Scientist: The target is the transcription regulator PadR N-terminal domain-containing protein from a Thermoprotei archaeon: MHLLGGYLGIPSINPSGDPLVHGGRCSLLELLILAMLIKEGSAHGYALYKQILEVTRMCWNPSIGTIYRLLNDMAGRGLVAKDLGDRRHRYSITSKGVEYFTSRAQTPLTSKAGVLAAMLEAYFKIAEGEPGLIAGPLKERLKTLRGVLHKYRRLLE

The starting binder is: QEEEEELEEMSLEEFMAEMREDTQNFLAQFEALQEEEEEEEEEEEEELLEEMMEDFMDYLEEEFSKYESREGEELLEELKRQLRRALRRKRQ

Predicted starting complex, target first:
């Protein structure tokens, strides 16, 4: 439990390893990097940084240095490979990285999907009377989510 | 049609503006990190800075290869000069 600081109960205990909580090394950010590499096959570190910012920019902006430190850490753990050959400095996921991602991603995916569904149901109920509440970045993010779920809908049947 | 070969759908001017912005953002964070590294005396951070720079230069070269123009080649060389200048600063 966390006590109020000046009538704002902003900080709460977050044991999930949220990227905004220093000291645990952002496991969500690691999972995002691995997810991007699964989707792209390989990428330069800066390209990964830009893609991650597009996902996180409304909430937090990890620094370029943080991304490169995580990439080097994951390379040392065998989760990604650095290609120093003909596609210099591109990163790709290893088989160990895929195993790490699949073993670690289910819990945060399950938790965040449940939270998102509950919040969206409430928000949509209100927005039916005020459609402008679904606009801009929220609408774009929801359209992306809808597309992903539709593309892989057979996995949910 | 040829839309898939032109996946960026950006004009050359828009592309060049984006690369200038990316480079300025990279330099600002690189130089801030470089100043932090000098204060904390960590050799692993020096290697990180070199890797960051090499990766970013390779990223730029790959992006510019999508736009074969003399204007693009001139901008790429200008941006690389700015980047090399930042690397030389840490030896002061």
């Amino acid at each position: 439990m966390h006590l109020l600081g000046g009538y704002l109960g902003i900080p709460s205990i977050n044991p999930s390893g949220d990227p905004l909580v220093h000291g645990g090394r952002c496991s969500l950010l690691e999972l995002l990097i691995l997810a991007m590499l699964i989707k792209e096959g390989s990428a330069h570190g800066y390209a990964l940084y830009k893609q991650i910012l597009e996902v996180t920019r409304m909430c937090w902006n990890p620094s370029i240095g943080t991304i490169y430190r995580l990439l080097n850490d994951m390379a040392g753990r065998g989760l990604v490979a650095k290609d120093l050959g003909d596609r210099r400095h591109r990163y790709s996921i290893t088989s160990k990285g895929v195993e790490y991602f699949t073993s670690r991603a289910q819990t945060p995916l399950t938790s965040k999907a449940g939270v998102l569904a509950a919040m969206l149901e409430a928000y949509f109920k209100i927005a039916e009377g005020e459609p402008g509440l679904i606009a801009g970045p929220l609408k774009e993010r929801l359209k992306t989510l809808r597309g992903v779920l539709h593309k892989y809908r057979r996995l949910l049947e | 049609q040829e839309e898939e070969e032109e996946l960026e759908e950006m004009s050359l001017e828009e592309f060049m503006a984006e690369m200038r912005e990316d480079t300025q953002n990279f330099l600002a964070q690189f130089e801030a990190l470089q100043e932090e590294e000098e204060e904390e005396e960590e050799e692993e951070e020096e290697e990180l800075l070199e890797e960051m720079m090499e990766d970013f230069m390779d990223y730029l070269e790959e992006e510019f290869s999508k736009y074969e123009s003399r204007e693009g080649e001139e901008l790429l060389e200008e941006l690389k000069r700015q980047l090399r200048r930042a690397l030389r600063r840490k030896r002061q």

Colleague: Every structure and outcome here is a model's prediction, unverified by measurement.

Scientist: Do the binder substitutions Phe26Trp, Leu48Trp and Tyr59Glu strengthen or weaken the complex? The original residues have no reliable contacts, since the starting binder has no settled placement.

Colleague: They are predicted to weaken it. The variant doesn't settle either, so contacts can't explain why. We keep the starting design.

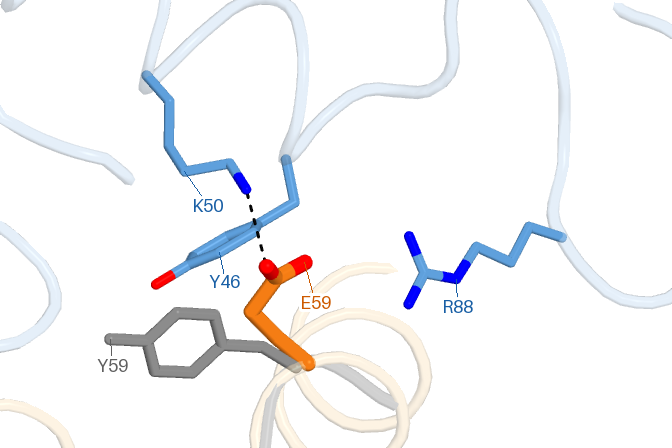
Tyr59Glu near target Tyr46, Lys50 and Arg88, the old binder overlaid on the new pose, with old side chains gray, new ones orange and target residues blue. Dashes in these pictures mark polar contacts in a single prediction; only those that persist from model to model count as bonds in the text.

Scientist: From that same start, do Leu48Phe and Glu51Asp, in helix 3, weaken or strengthen the association?

Colleague: They strengthen it in the model, and a definite pose appears. Phe48 rests against target Tyr68 and Arg69, while Asp51 forms a salt bridge with target Lys82. Either could help anchor the helix. This becomes the working design.

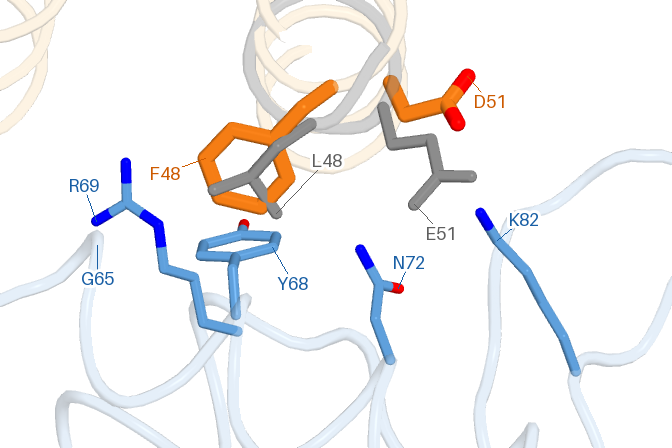
Leu48Phe and Glu51Asp with target Gly65, Tyr68, Arg69, Asn72 and Lys82.

Scientist: Binder Gln29 hydrogen-bonds to target Tyr49 and the Ile64 backbone, Met52 touches Ile64 and Tyr68, and Asp58 meets Arg88 and His89. After Gln29Phe, Met52Glu and Asp58Gln, is binding more or less avid?

Colleague: Much less avid, the model suggests, with no dependable pose. Phenylalanine cannot make glutamine's side-chain hydrogen bonds, and glutamate brings charge to a hydrophobic contact. Either may contribute, so the working design stays.

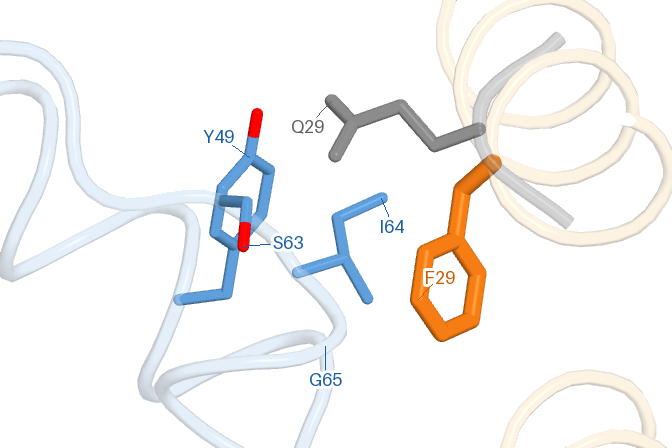
Gln29Phe overlaid on the earlier pose, with target Tyr49, Ser63, Ile64 and Gly65.

Scientist: What do Glu18Leu, Phe48Ala and Glu54Ala do to the complex? Binder Glu18 pairs with target Lys50, Phe48 covers Tyr68 and Arg69, and Glu54 hydrogen-bonds to His89.

Colleague: They are predicted to weaken it greatly, leaving the placement uncertain. A salt bridge, a packing surface and a hydrogen bond all go at once, so their shares can't be separated. We keep none of them.

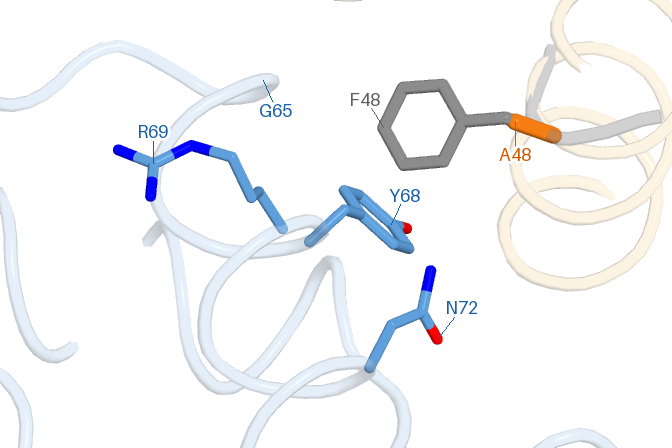
Phe48Ala with target Gly65, Tyr68, Arg69 and Asn72.

Scientist: Binder Glu45 makes a salt bridge with target Arg69, and Phe56 leans on Tyr46. How do Glu45His and Phe56Tyr affect the association?

Colleague: The prediction is that they strengthen it. His45 only grazes Arg69, and Tyr56 still leans on Tyr46, so the contacts offer no clear explanation. Both enter the working design.

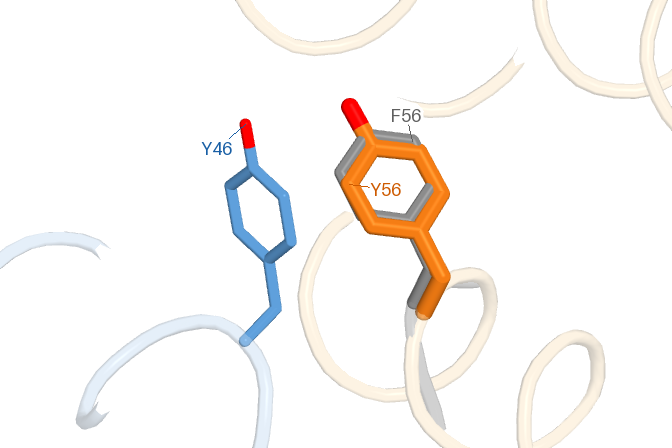
Phe56Tyr beside target Tyr46.

Scientist: With Tyr56 against target Tyr46, does Tyr56Arg make the binder more or less avid?

Colleague: Less avid, by prediction. Arg56 still touches Tyr46, and binder Leu33 gains contact with target Gly65, but a flexible, charged chain probably suits that aromatic neighbor less well than a ring does. Tyr56 stays.

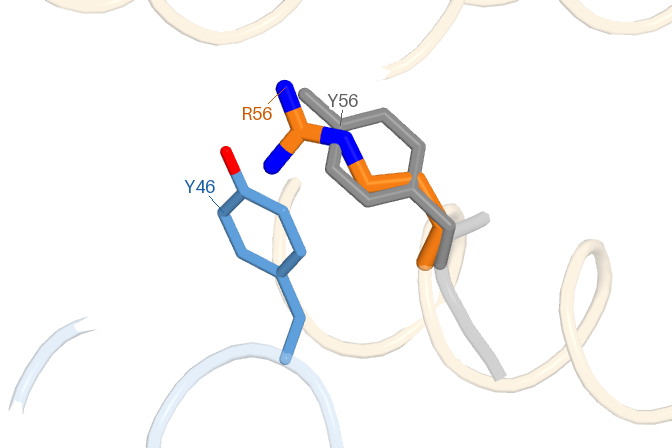
Tyr56Arg beside target Tyr46.

Scientist: Binder Glu18 and Asp22 both pair with target Lys50, Asp22 also hydrogen-bonds to Tyr46, and Met52 touches Tyr68. Do Glu18Trp, Asp22Ala and Met52Gln strengthen or weaken the complex?

Colleague: They weaken it sharply in the model, and no clear pose survives. Removing both acidic partners of Lys50 is a plausible cause, though a more polar residue at 52 could also cost something. The working design is unchanged.

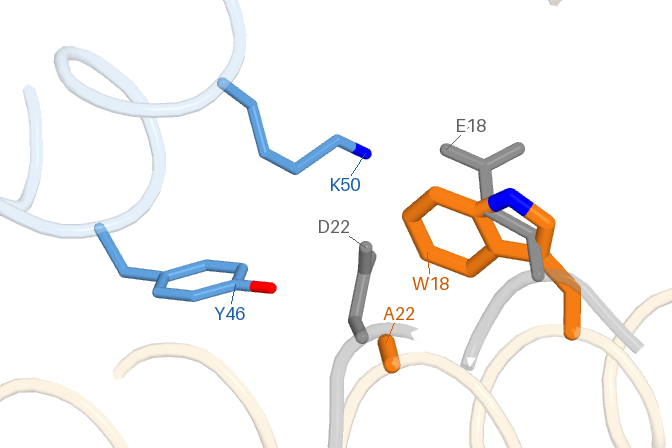
Asp22Ala and Glu18Trp with target Tyr46 and Lys50.

Scientist: Do Leu33Gln and Tyr59Leu weaken or strengthen the association? Binder Leu33 just brushes target Gly65 and Arg69, while Tyr59 lies against His44, Tyr46 and Ala47 and hydrogen-bonds to Lys50.

Colleague: They are expected to weaken it greatly, and the binder loses its defined position. I suspect Tyr59Leu, since leucine offers neither the broad ring nor the hydroxyl, but it isn't isolated. Both are dropped.

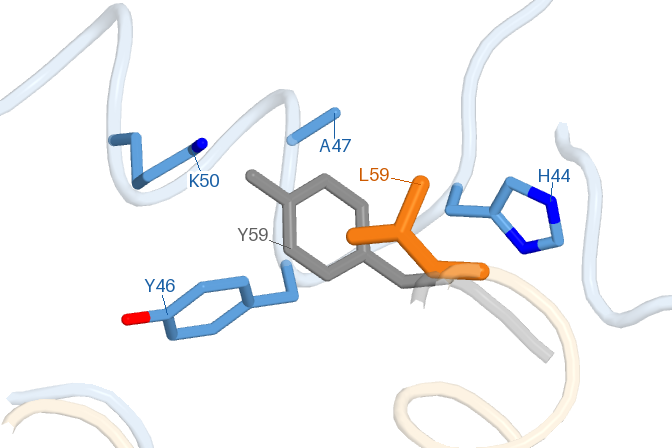
Tyr59Leu with target His44, Tyr46, Ala47 and Lys50.

Scientist: Binder Glu54 hydrogen-bonds to target His89, and Asp55 to Tyr68 and the backbone of Gly45 and Tyr46. After Glu54Gln and Asp55Leu, is binding more or less avid?

Colleague: Far less avid, the model indicates, without a trustworthy pose. Aspartate can accept hydrogen bonds from backbone amides, whereas leucine would probably cover them and leave them unsatisfied. Glu54Gln may contribute too. Neither is kept.

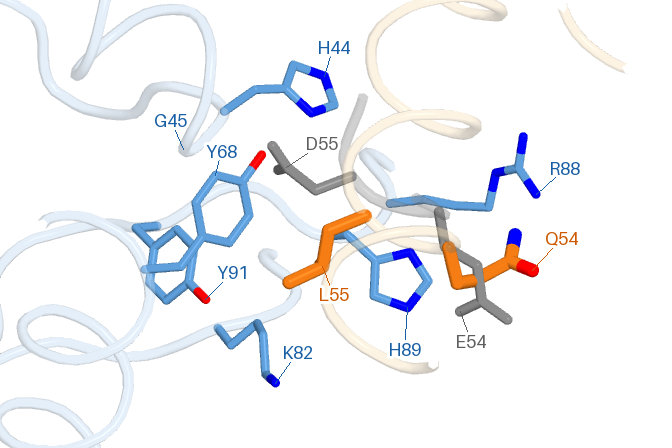
Asp55Leu and Glu54Gln with target His44, Gly45, Tyr68, Lys82, Arg88, His89 and Tyr91.

Scientist: Binder Tyr56 still sits against target Tyr46. Does Tyr56Phe strengthen or weaken the complex?

Colleague: It is predicted to strengthen it, and joins the working design. Phe56 keeps the same contact, so the site seems to prefer a ring without the hydroxyl. That also suggests Glu45His supplied the gain when it arrived with Phe56Tyr.

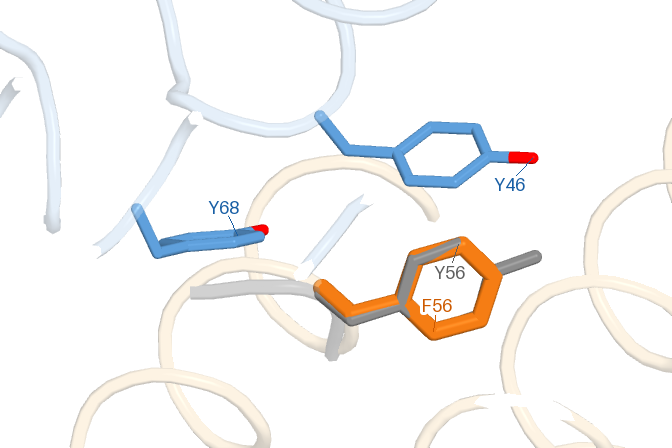
Tyr56Phe with target Tyr46 and Tyr68.

Scientist: Binder Tyr59 spans target His44, Tyr46, Ala47 and Lys50, while Glu62 hydrogen-bonds to His44 and pairs with Arg90. What do Tyr59Val and Glu62Thr do to the association?

Colleague: They weaken it substantially in the model. Val59 reaches only His44 and Tyr46, and Thr62 makes no lasting contact, probably because both are too short. Binder Asp55 gains a hydrogen bond to His44, but Asp22 loses one to Tyr46, and Phe26 leaves target Ile64. We keep Tyr59 and Glu62.

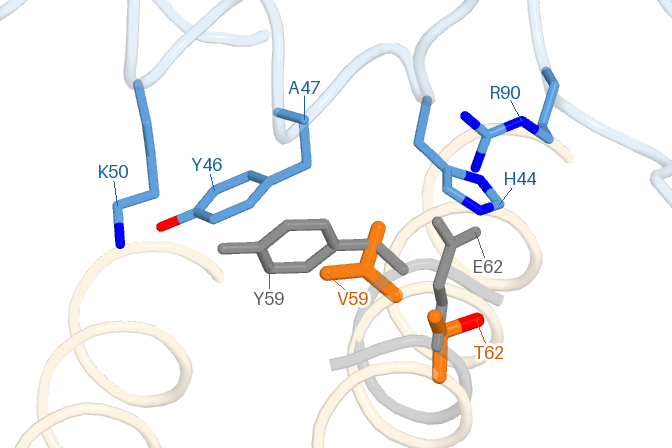
Tyr59Val and Glu62Thr with target His44, Tyr46, Ala47, Lys50 and Arg90.

Scientist: Binder Glu2 and Glu41 have no persistent target contact, and Asp58 hydrogen-bonds to target His89. After Glu2Ser, Glu41Gly and Asp58Ser, is binding more or less avid?

Colleague: More avid, according to the prediction. Ser58 hydrogen-bonds to target His44 and the Arg87 backbone, while binder Glu62 trades its His44 hydrogen bond for packing. A small hydroxyl may fit these loops well, though Ser2 and Gly41 could help indirectly. All three carry forward.

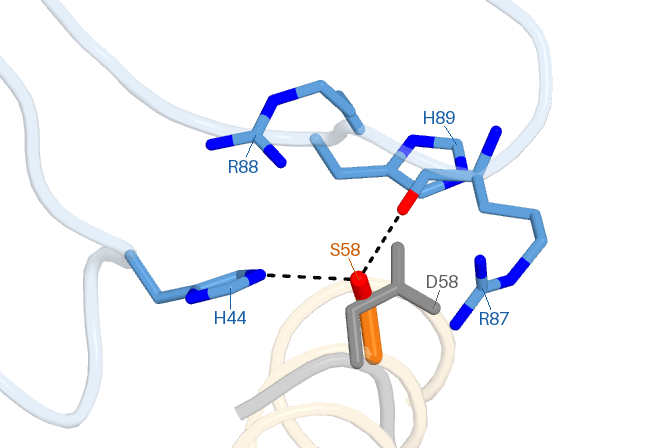
Asp58Ser with target His44, Arg87, Arg88 and His89.

Scientist: Do Met52Phe and Glu62Tyr strengthen or weaken the complex? Binder Met52 touches target Tyr68, and Glu62 contacts His44 and pairs with Arg90.

Colleague: The model has them weakening it greatly. Phe52 adds contact with target Ile64, Tyr62 lies against His44 and Arg90 without the salt bridge, and binder Asn25 gains a hydrogen bond to Tyr46. However, binder Phe26 loses Ile64, and Asp55 stops packing against His44. The added bulk may displace neighbors, so both are dropped.

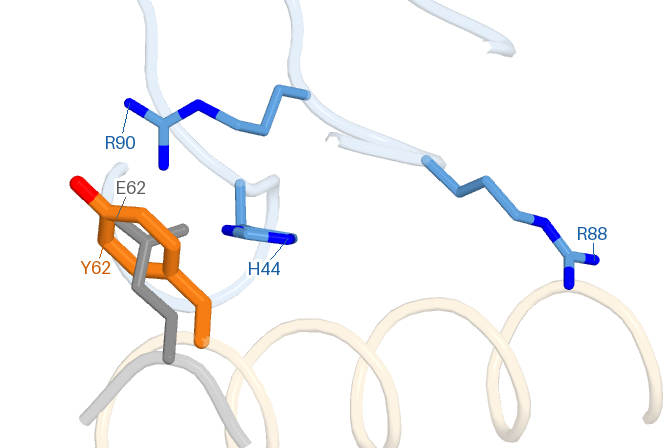
Glu62Tyr with target His44, Arg88 and Arg90.

Scientist: Binder Phe48 rests on target Tyr68 and Arg69, and Glu62 retains His44 and Arg90. Do Phe48Leu and Glu62Phe weaken or strengthen the association?

Colleague: Neither, as predicted binding is about the same. Leu48 keeps both partners, while Phe62 keeps only His44. New hydrogen bonds from binder Asn25 to target Tyr46 and from Asp51 to target Asn72 may compensate. So neither the ring at 48 nor the Arg90 salt bridge looks indispensable. The working design stays.

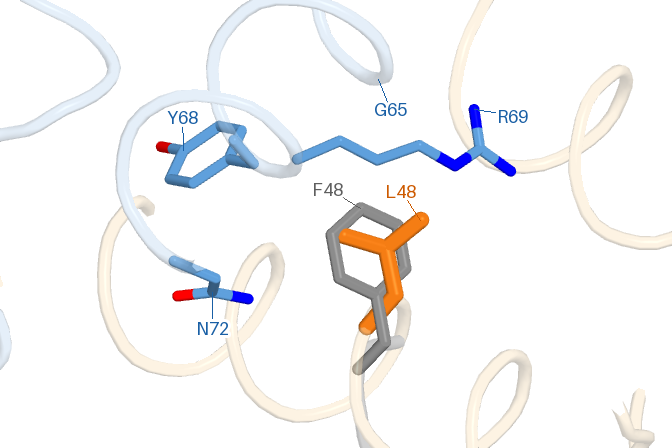
Phe48Leu with target Gly65, Tyr68, Arg69 and Asn72.

Scientist: Binder Phe48 has those same partners, and Ser58 hydrogen-bonds to target His44 and Arg87. After Phe48Trp and Ser58Asn, is binding more or less avid?

Colleague: Less avid, the model suggests. Trp48 extends to target Gly65, binder Met52 reaches Ile64, and Glu62 returns to hydrogen-bonding His44. Asn58 exchanges serine's bonds for one to the target Arg88 backbone. Either larger side chain may fit less comfortably, and neither is kept.

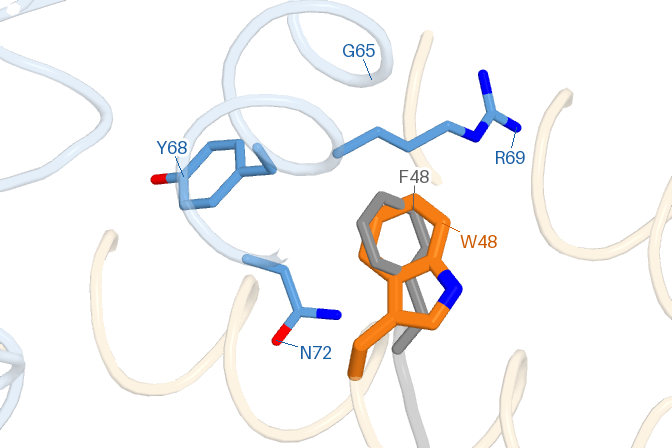
Phe48Trp with target Gly65, Tyr68, Arg69 and Asn72.

Scientist: Which design is best overall?

Colleague: The one carrying Glu2Ser, Glu41Gly, Glu45His, Leu48Phe, Glu51Asp and Asp58Ser. It has a confident modelled interface and is predicted to bind far better than the start: QSEEEELEEMSLEEFMAEMREDTQNFLAQFEALQEEEEEEGEEEHEEFLEDMMEDFMSYLEEEFSKYESREGEELLEELKRQLRRALRRKRQ

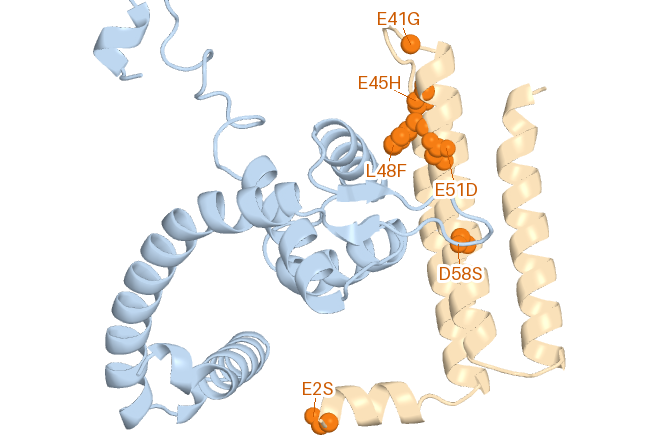
The final complex, target pale blue and binder pale orange, with side chains that differ from the start as orange spheres.

Scientist: What does this target want from a binder?

Colleague: The predictions favor hydrophobic packing interspersed with well-placed polar groups. On binder helix 2, acidic residues at 18 and 22 meet target Lys50, Phe26 covers Tyr46 and Ile64, and Asn25 and Gln29 hydrogen-bond to Tyr49.

On helix 3, they favor phenylalanine or perhaps leucine at 48 and methionine at 52 against target Tyr68, with phenylalanine at 56 against Tyr46. Asp55 satisfies the target backbone at Gly45 and Tyr46, Ser58 suits the loop around His44, and Tyr59 supplies both packing and a hydrogen bond to Lys50. Glu62 pairs with Arg90 but seems more replaceable.

They argue against arginine at 56 and, less surely because those substitutions came in groups, against shrinking Tyr59, replacing the acids at 18, 22 or 55 with nonpolar residues, or adding bulk at 48 or 52 merely to touch more of the target.